User: Which surface of the target does the binder cover?

Reply: It covers an N-terminal stretch, the adjoining helix, and neighboring strands and loops of a CheX-like chemotaxis phosphatase domain protein from Myxococcia. All structures and binding outcomes here are computed, not measured.

User: Here are the sequences.

Target: MTEPLAPDVVKGFLDVVVRYLRSTVGLEAVVAAIGEPTFSPHTIAVALDFQGDVRGPVTWVFPRPIALELVRRLRCEPDPPPETATDGATELANILTGRASEVLERHGFHCEFGVPRLHSGALPVGIAVRMTTANGPIDVVLSMAQTPAERHG

Starting helical minibinder: MTKDEELDALVDEILEAAYRIMKNPLRSNPGSPETQARARRALAALRREAERKYRAIVEKAEREARQ

Co-folded model of the target and the binder:
């Protein structure tokens, strides 16, 4: 029997994301809890797949300027080439997923996730959350399911 | 209640509702096309309601800031 992520787990996940964006990317993000991901030439979608006690994809949709800001900061490059936006988006997705997976571990879930992949096409059914920022919205779609955590508690 | 407190309460409300919508499909048959279609419709309805409530909270805060 599987269940979607519990609301308090999702809230913890988002809280870690907001804190990371502020501290490392210098970006204030406000969780609006509304979302319909916007796919355009100006966004990049990245998915990672969980396995273990939590299974299924998380999908991030980043504005290109936010992806480039990460490249700027991590590579100390004040004017990164536009084509590096995909590198920035995949690295940001990987970092955010890794930091948020610590929330899953704290709730007793043992899980791993794979390498980031660029996503195109329809998203799996999931909980879509929008985080508004001055540089555009960041959307995350949580299509993961958890096993009951009775043995882990 | 402040704008931030109202938005935080809205987030809690929406996450609880989304959990209930997703819980039934995953328990019965996560692969069923009919079950997924019902979940997509319910999630879409939830998003429309959430957008209305979000906008109302923001508009109220903007009116109060102008006073």
């Amino acid at each position: 029997m599987t269940e979607p992520l519990a609301p308090d787990v999702v809230k913890g996940f988002l809280d870690v994301v907001v804190r990371y964006l502020r501290s490392t990317v210098g970006l204030e993000a406000v969780v609006a809890a509304i979302g319909e991901p916007t796919f355009s030439p100006h966004t990049i979608a990245v998915a990672l797949d969980f396995q273990g006690d939590v299974r299924g994809p998380v999908t991030w949709v980043f504005p290109r300027p936010i992806a480039l800001e990460l490249v700027r900061r991590l590579r100390c490059e004040p004017d990164p080439p536009p084509e590096t936006a995909t590198d920035g988006a995949t690295e940001l997705a990987n970092i955010l997923t890794g930091r948020a997976s610590e929330v899953l571990e704290r709730h007793g879930f043992h899980c791993e996730f794979g390498v980031p992949r660029l996503h195109s096409g329809a998203l799996p059914v999931g909980i879509a959350v929008r985080m508004t920022t001055a540089n555009g919205p960041i959307d995350v779609v949580l299509s993961m399911a958890q096993t009951p955590a009775e043995r882990h508690g | 209640m402040t704008k931030d407190e109202e938005l935080d309460a809205l987030v809690d409300e929406i996450l609880e509702a989304a959990y209930r919508i997703m819980k039934n499909p995953l328990r019965s048959n996560p692969g069923s096309p009919e079950t997924q279609a019902r979940a997509r419709r319910a999630l879409a309805a939830l998003r429309r309601e959430a957008e209305r409530k979000y906008r109302a909270i923001v508009e109220k805060a903007e009116r109060e800031a102008r006073q």

Each round alters the parent, the best binder so far. The first changes glutamate 16 to alanine, tyrosine 19 to tryptophan and leucine 43 to lysine. Glu16 touches target Pro7, Tyr19 hydrogen-bonds to target Glu3 and lies along Pro4 through Pro7, and Leu43 grazes target Val125 and Gly126. Is this an upgrade?

Reply: No, it's a large predicted downgrade, with no reliable placement. Disturbing the well-connected Tyr19 may matter, but no substitution is isolated.

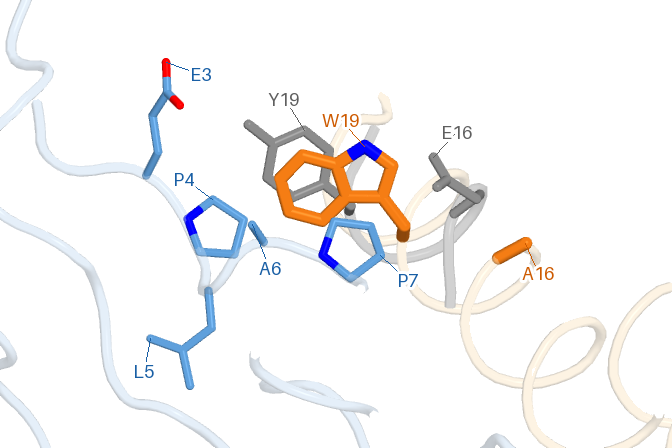
Tyrosine 19 to tryptophan and glutamate 16 to alanine near target Glu3 through Pro7, with old side chains gray, new ones orange and target residues blue. Each close-up shows one of several predicted models, with close polar atoms joined by dashes; only those that persist from model to model count as bonds in the text.

User: Consider leucine 15 to alanine, tyrosine 19 to valine and lysine 23 to methionine. Leu15 contacts target Pro7, Val10 and Lys11, and Lys23 meets target Pro4. Does binding rise, fall or hold?

Reply: Predicted binding falls sharply, and the pose is uncertain. Shrinking Leu15 and Tyr19 together plausibly hollows out the interface.

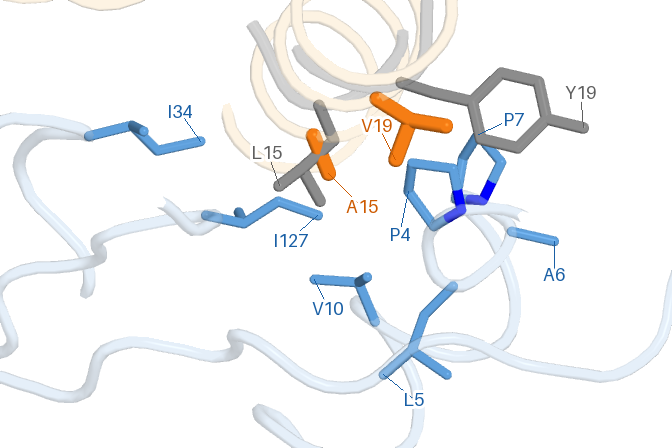
Tyrosine 19 to valine and leucine 15 to alanine near target Pro4, Pro7 and Val10.

User: Report the expected outcome of tyrosine 54 to leucine, in the second helix against target Ala32.

Reply: Likely improved, and this becomes the parent. Leu54 touches target Val31 as well as Ala32, while binder Arg47 gains a backbone hydrogen bond with target Ile34. The helix may settle better against this hydrophobic strand.

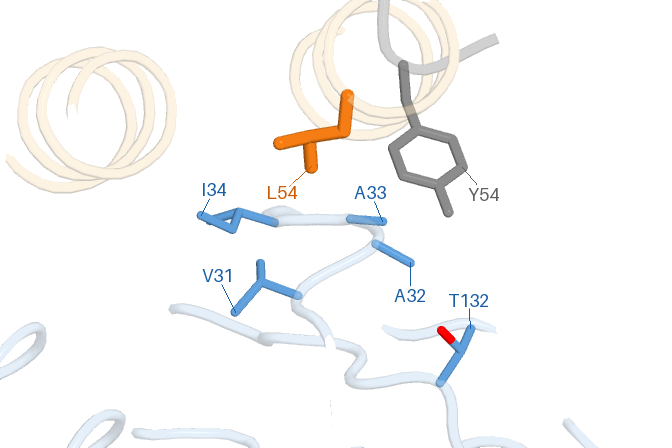
Tyrosine 54 to leucine beside target Val31 and Ala32.

User: Are glutamate 16 to arginine, leucine 43 to glutamine and glutamine 67 to arginine an upgrade together? Glu16 touches target Pro7, Leu43 now rests on target Gly35 and Glu36, and Gln67 has no lasting contact.

Reply: No, they're a steep predicted downgrade, without a trustworthy pose. A polar residue at 43 may spoil the packing, though the substitutions can't be separated here.

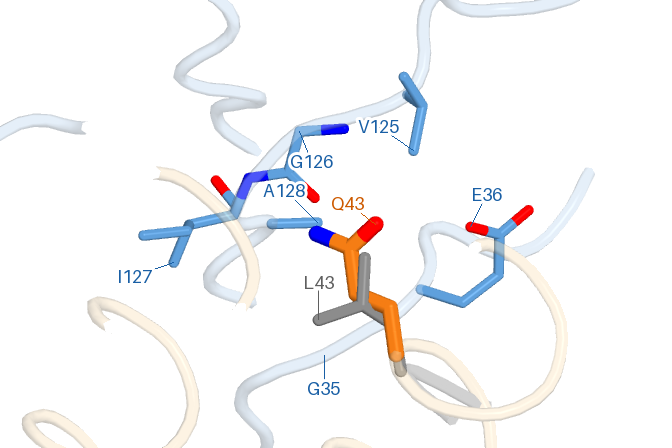
Leucine 43 to glutamine, overlaid on the earlier pose, near target Gly35 and Glu36.

User: Consider arginine 47 to phenylalanine. Arg47 spans target Ala33 through Gly35 and Thr38, hydrogen-bonds with the Ile34 and Glu36 backbone, and sits near positively charged Arg130. What happens to binding?

Reply: It drops greatly in the prediction. Phe47 keeps only packing against target Ile34 and Gly35. Arginine's reach and hydrogen bonding apparently outweigh any repulsion.

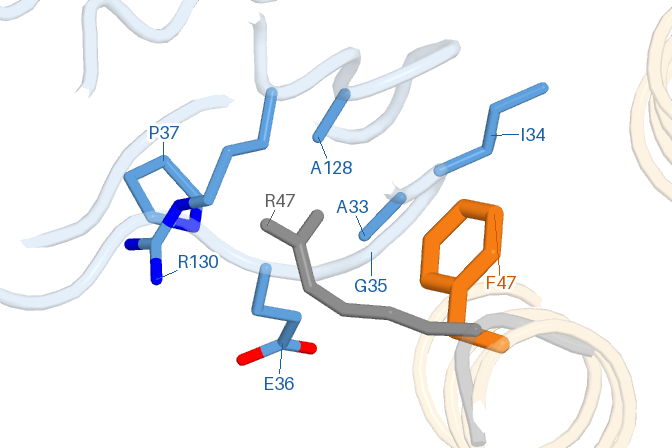
Arginine 47 to phenylalanine near target Ile34, Gly35 and Arg130.

User: Report the expected outcome of leucine 54 to phenylalanine, against target Val31 and Ala32.

Reply: Likely comparable, so Leu54 stays. The ring adds target Ala33, but binder Arg47 loses its backbone bond with target Ile34. An aromatic ring seems to fit here.

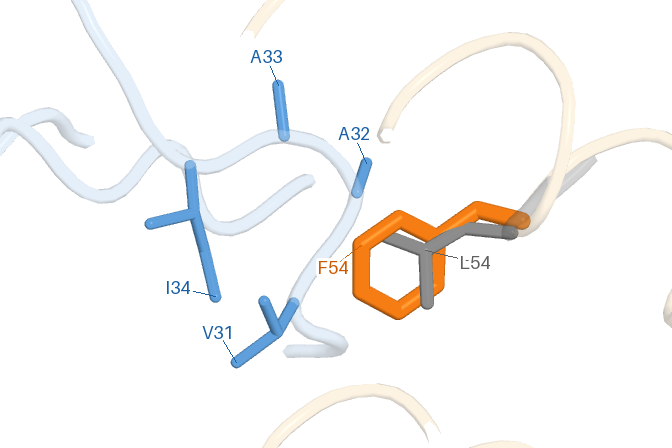
Leucine 54 to phenylalanine beside target Val31 through Ala33.

User: Is arginine 47 to alanine, at that site along the target strand and loop, an upgrade?

Reply: No, it's a predicted downgrade. Ala47 touches only target Ile34. Both small and bulky nonpolar replacements lose the hydrogen bonds, suggesting those matter.

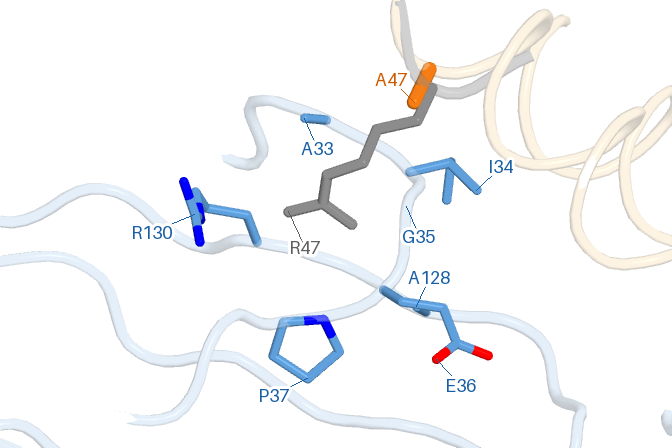
Arginine 47 to alanine near target Ala33 through Glu36.

User: Consider proline 25 to phenylalanine. Pro25, in the first helix, has no persistent target contact. Does binding change?

Reply: Predicted binding rises, making this the parent. Phe25 reaches target Val125, probably covering more hydrophobic surface. Removing proline might also steady the helix.

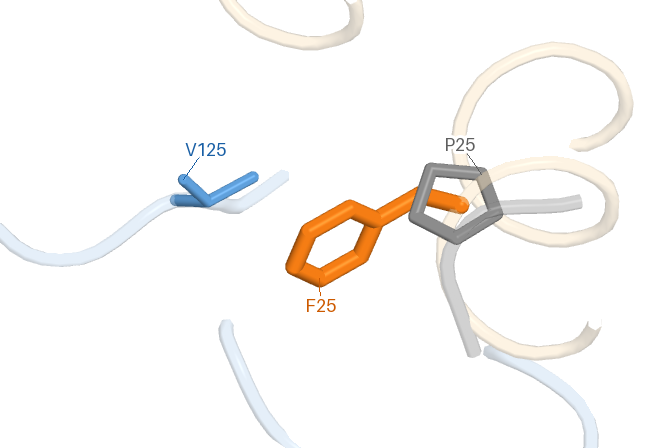
Proline 25 to phenylalanine beside target Val125.

User: Report the expected outcome of aspartate 4 to glutamate, where Asp4 makes no regular contact.

Reply: Likely comparable, and not kept. Glu4 has the same charge and also stays off the target.

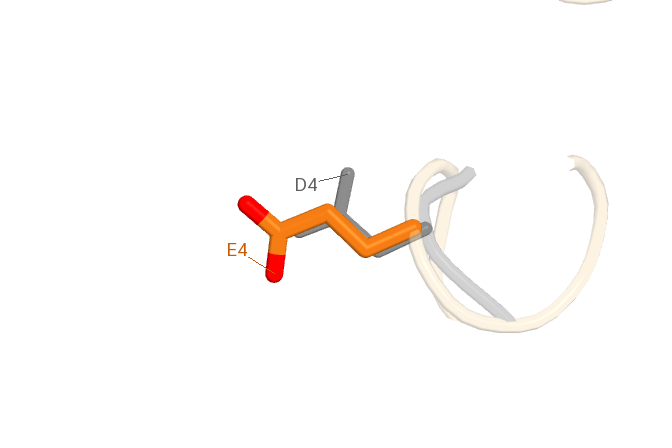
Aspartate 4 to glutamate, with no target residue close enough to draw.

User: Do arginine 27 to methionine, arginine 47 to leucine and leucine 54 to tyrosine make an upgrade? Arg27 touches target Met1, Arg47 now also hydrogen-bonds to target Thr38, and Leu54 covers target Val31 and Ala32.

Reply: No, a predicted downgrade. Met27 loses contact, Tyr54 retains only target Ala32, and Leu47 meets target Ile34 and Gly35 without hydrogen bonds. Given the earlier single substitutions, losing Arg47 is the likeliest cause.

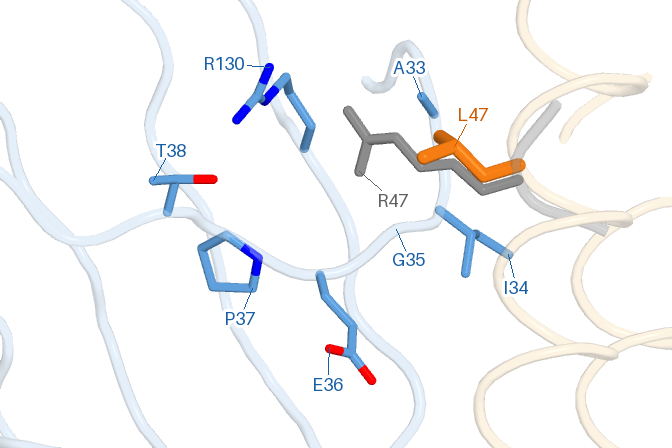
Arginine 47 to leucine near target Ile34, Gly35 and Thr38.

User: Consider leucine 43 to tyrosine. Leu43 lies against target Gly35 and Glu36, sharing a backbone hydrogen bond with the latter. How does binding respond?

Reply: It falls in the model. Tyr43 contacts target Gly126 instead, and binder residues 44, 47 and 54 lose contacts. The larger ring may displace the second helix.

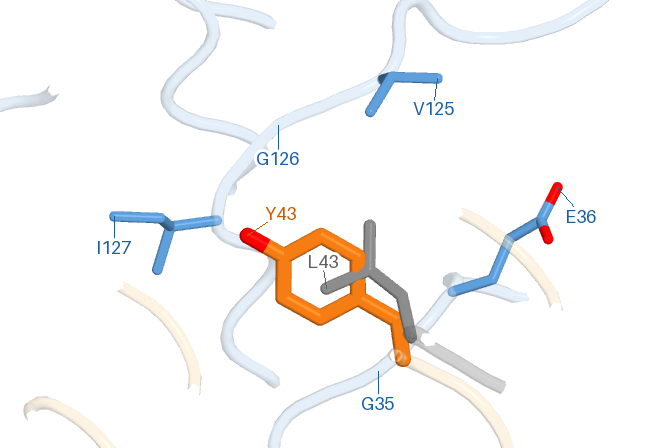
Leucine 43 to tyrosine near target Gly35, Glu36 and Gly126.

User: Report the expected outcome of glutamate 16 to arginine alone, beside target Pro7.

Reply: Likely comparable, so Glu16 stays. Arg16 still touches target Pro7, and charge seems unimportant there. That shifts suspicion for the earlier drop involving Arg16 toward Gln43, without proving it.

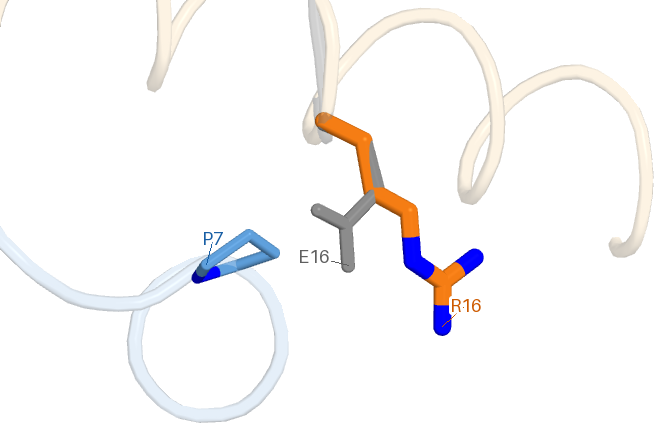
Glutamate 16 to arginine beside target Pro7.

User: Are lysine 23 to leucine, alanine 50 to serine and leucine 54 to tyrosine an upgrade? Lys23 meets target Pro4, Ala50 brushes target Ile34, and Leu54 covers target Val31 and Ala32.

Reply: No, they're a predicted sideways move, and the parent stands. Leu23 keeps target Pro4, Ser50 hydrogen-bonds to the target's Ile34 backbone, and Tyr54 loses target Val31. Gains and losses may cancel.

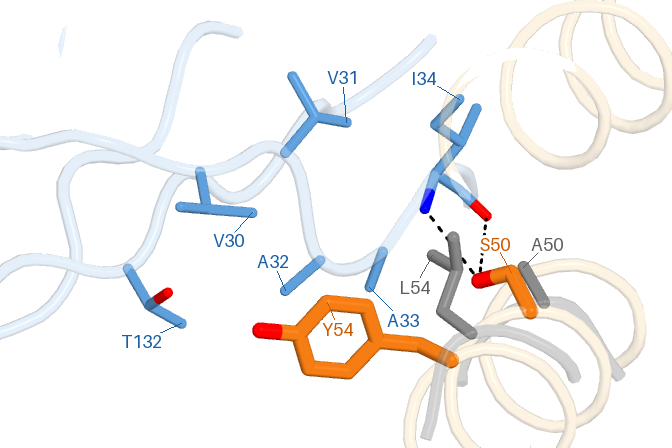
Leucine 54 to tyrosine and alanine 50 to serine along target Val30 through Ile34.

User: Consider glutamine 36 to arginine, against target Val125. Is binding raised, lowered or preserved?

Reply: Preserved in the prediction, so Gln36 remains. Arg36 touches the same valine, which offers no partner for its charge.

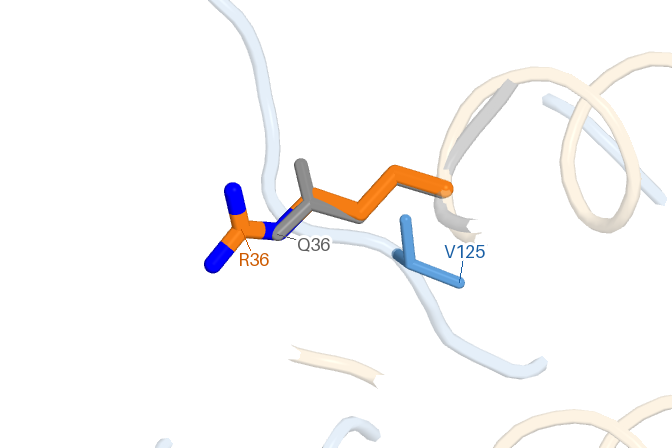
Glutamine 36 to arginine beside target Val125.

User: Report the expected outcome of isoleucine 14 to methionine, alanine 50 to serine and leucine 54 to tyrosine. Ile14 contacts target Ile34, Ala50 skims it, and Leu54 covers target Val31 and Ala32.

Reply: Likely improved, and all three enter the parent. Met14 stays on target Ile34, Ser50 hydrogen-bonds to that residue's backbone and also touches Ala33, and Tyr54 meets target Val30 and Ala32. Flexible methionine may help the others settle, but it is never tested alone, and the similar earlier round also changed Lys23.

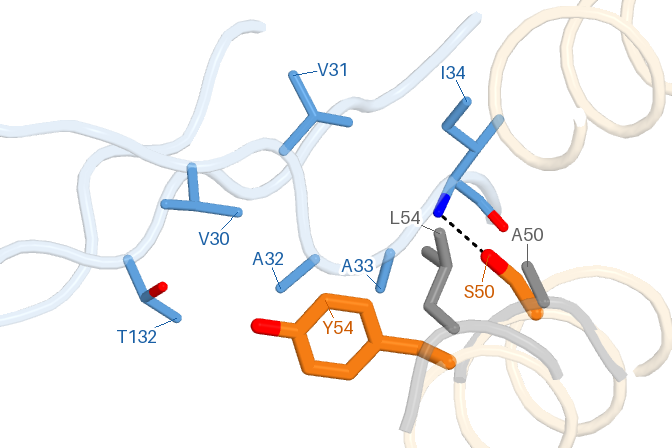
Leucine 54 to tyrosine and alanine 50 to serine near target Val30, Ala32 and Ile34.

User: Is alanine 44 to glycine an upgrade? Ala44 only grazes target Glu36.

Reply: No, it's a predicted sideways move and isn't kept. Gly44 is just as peripheral, so the methyl group probably contributes little.

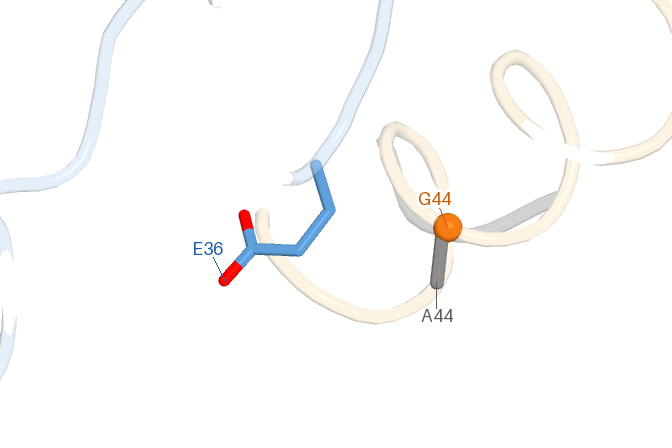
Alanine 44 to glycine near target Glu36.

User: Consider leucine 26 to glutamine, against target Glu3 and Pro4. What does it do to binding?

Reply: It preserves predicted binding, and Leu26 stays. Gln26 keeps the same neighbors, suggesting this edge tolerates polarity.

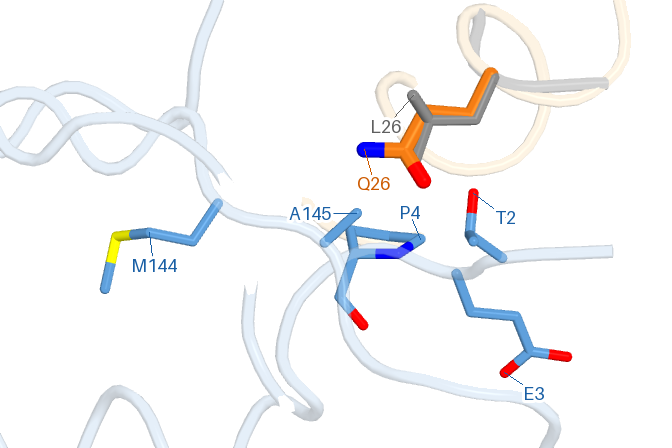
Leucine 26 to glutamine beside target Glu3 and Pro4.

User: Report the expected outcome of leucine 26 to tyrosine, at that same contact.

Reply: Likely comparable, leaving the parent unchanged. Tyr26 adds target Thr2 and Ala145 and hydrogen-bonds to the target's Ser143 backbone. The contacts don't explain why this brings no gain.

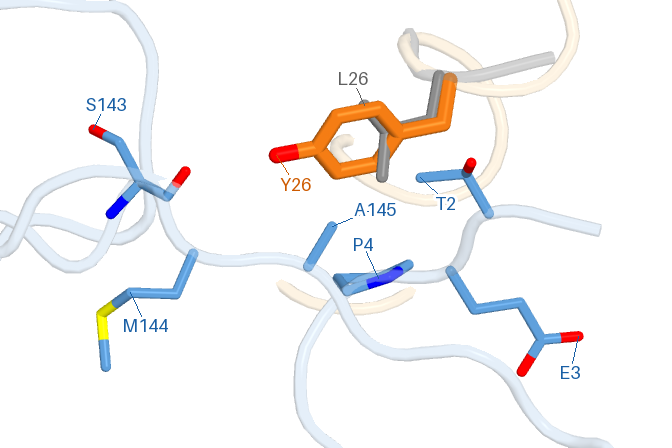
Leucine 26 to tyrosine near target Thr2, Ser143 and Ala145.

User: Which design is best overall, and what does this target want?

Reply: The best carries Met14, Phe25 and Ser50, with position 54 back at tyrosine. Its modelled interface is confident, and its predicted binding is far better than the starting design's.

Its sequence: MTKDEELDALVDEMLEAAYRIMKNFLRSNPGSPETQARARRALAALRRESERKYRAIVEKAEREARQ

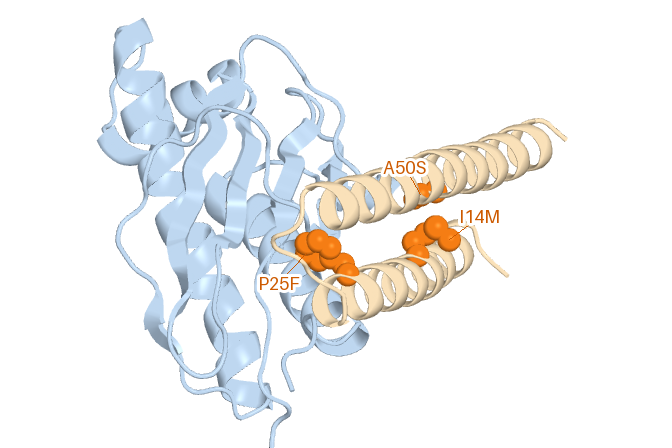
The whole final complex, target pale blue and binder pale orange, with side chains that differ from the start as orange spheres.

On the first helix, the predictions favor hydrophobic coverage: Phe25 on target Val125, Met22 on target Val125 through Ile127, and Met14 on target Ile34. Leu15 and Tyr19 cover the target's N-terminal stretch and helix, and look worth keeping, though they were only changed in combinations. Binder Asp8 and Asp12, both untested, pair with target Lys11.

On the second helix, they favor Leu43 and Arg47 along target Ala33 through Glu36, with Ser50 offering a hydrogen bond to the strand's backbone. Position 54 accepts leucine or an aromatic ring, depending on context, and positions 4, 16, 26, 36 and 44 tolerate the single substitutions tried. The predictions argue against nonpolar replacements for Arg47, a bulky ring at 43 and, less certainly, polar residues there.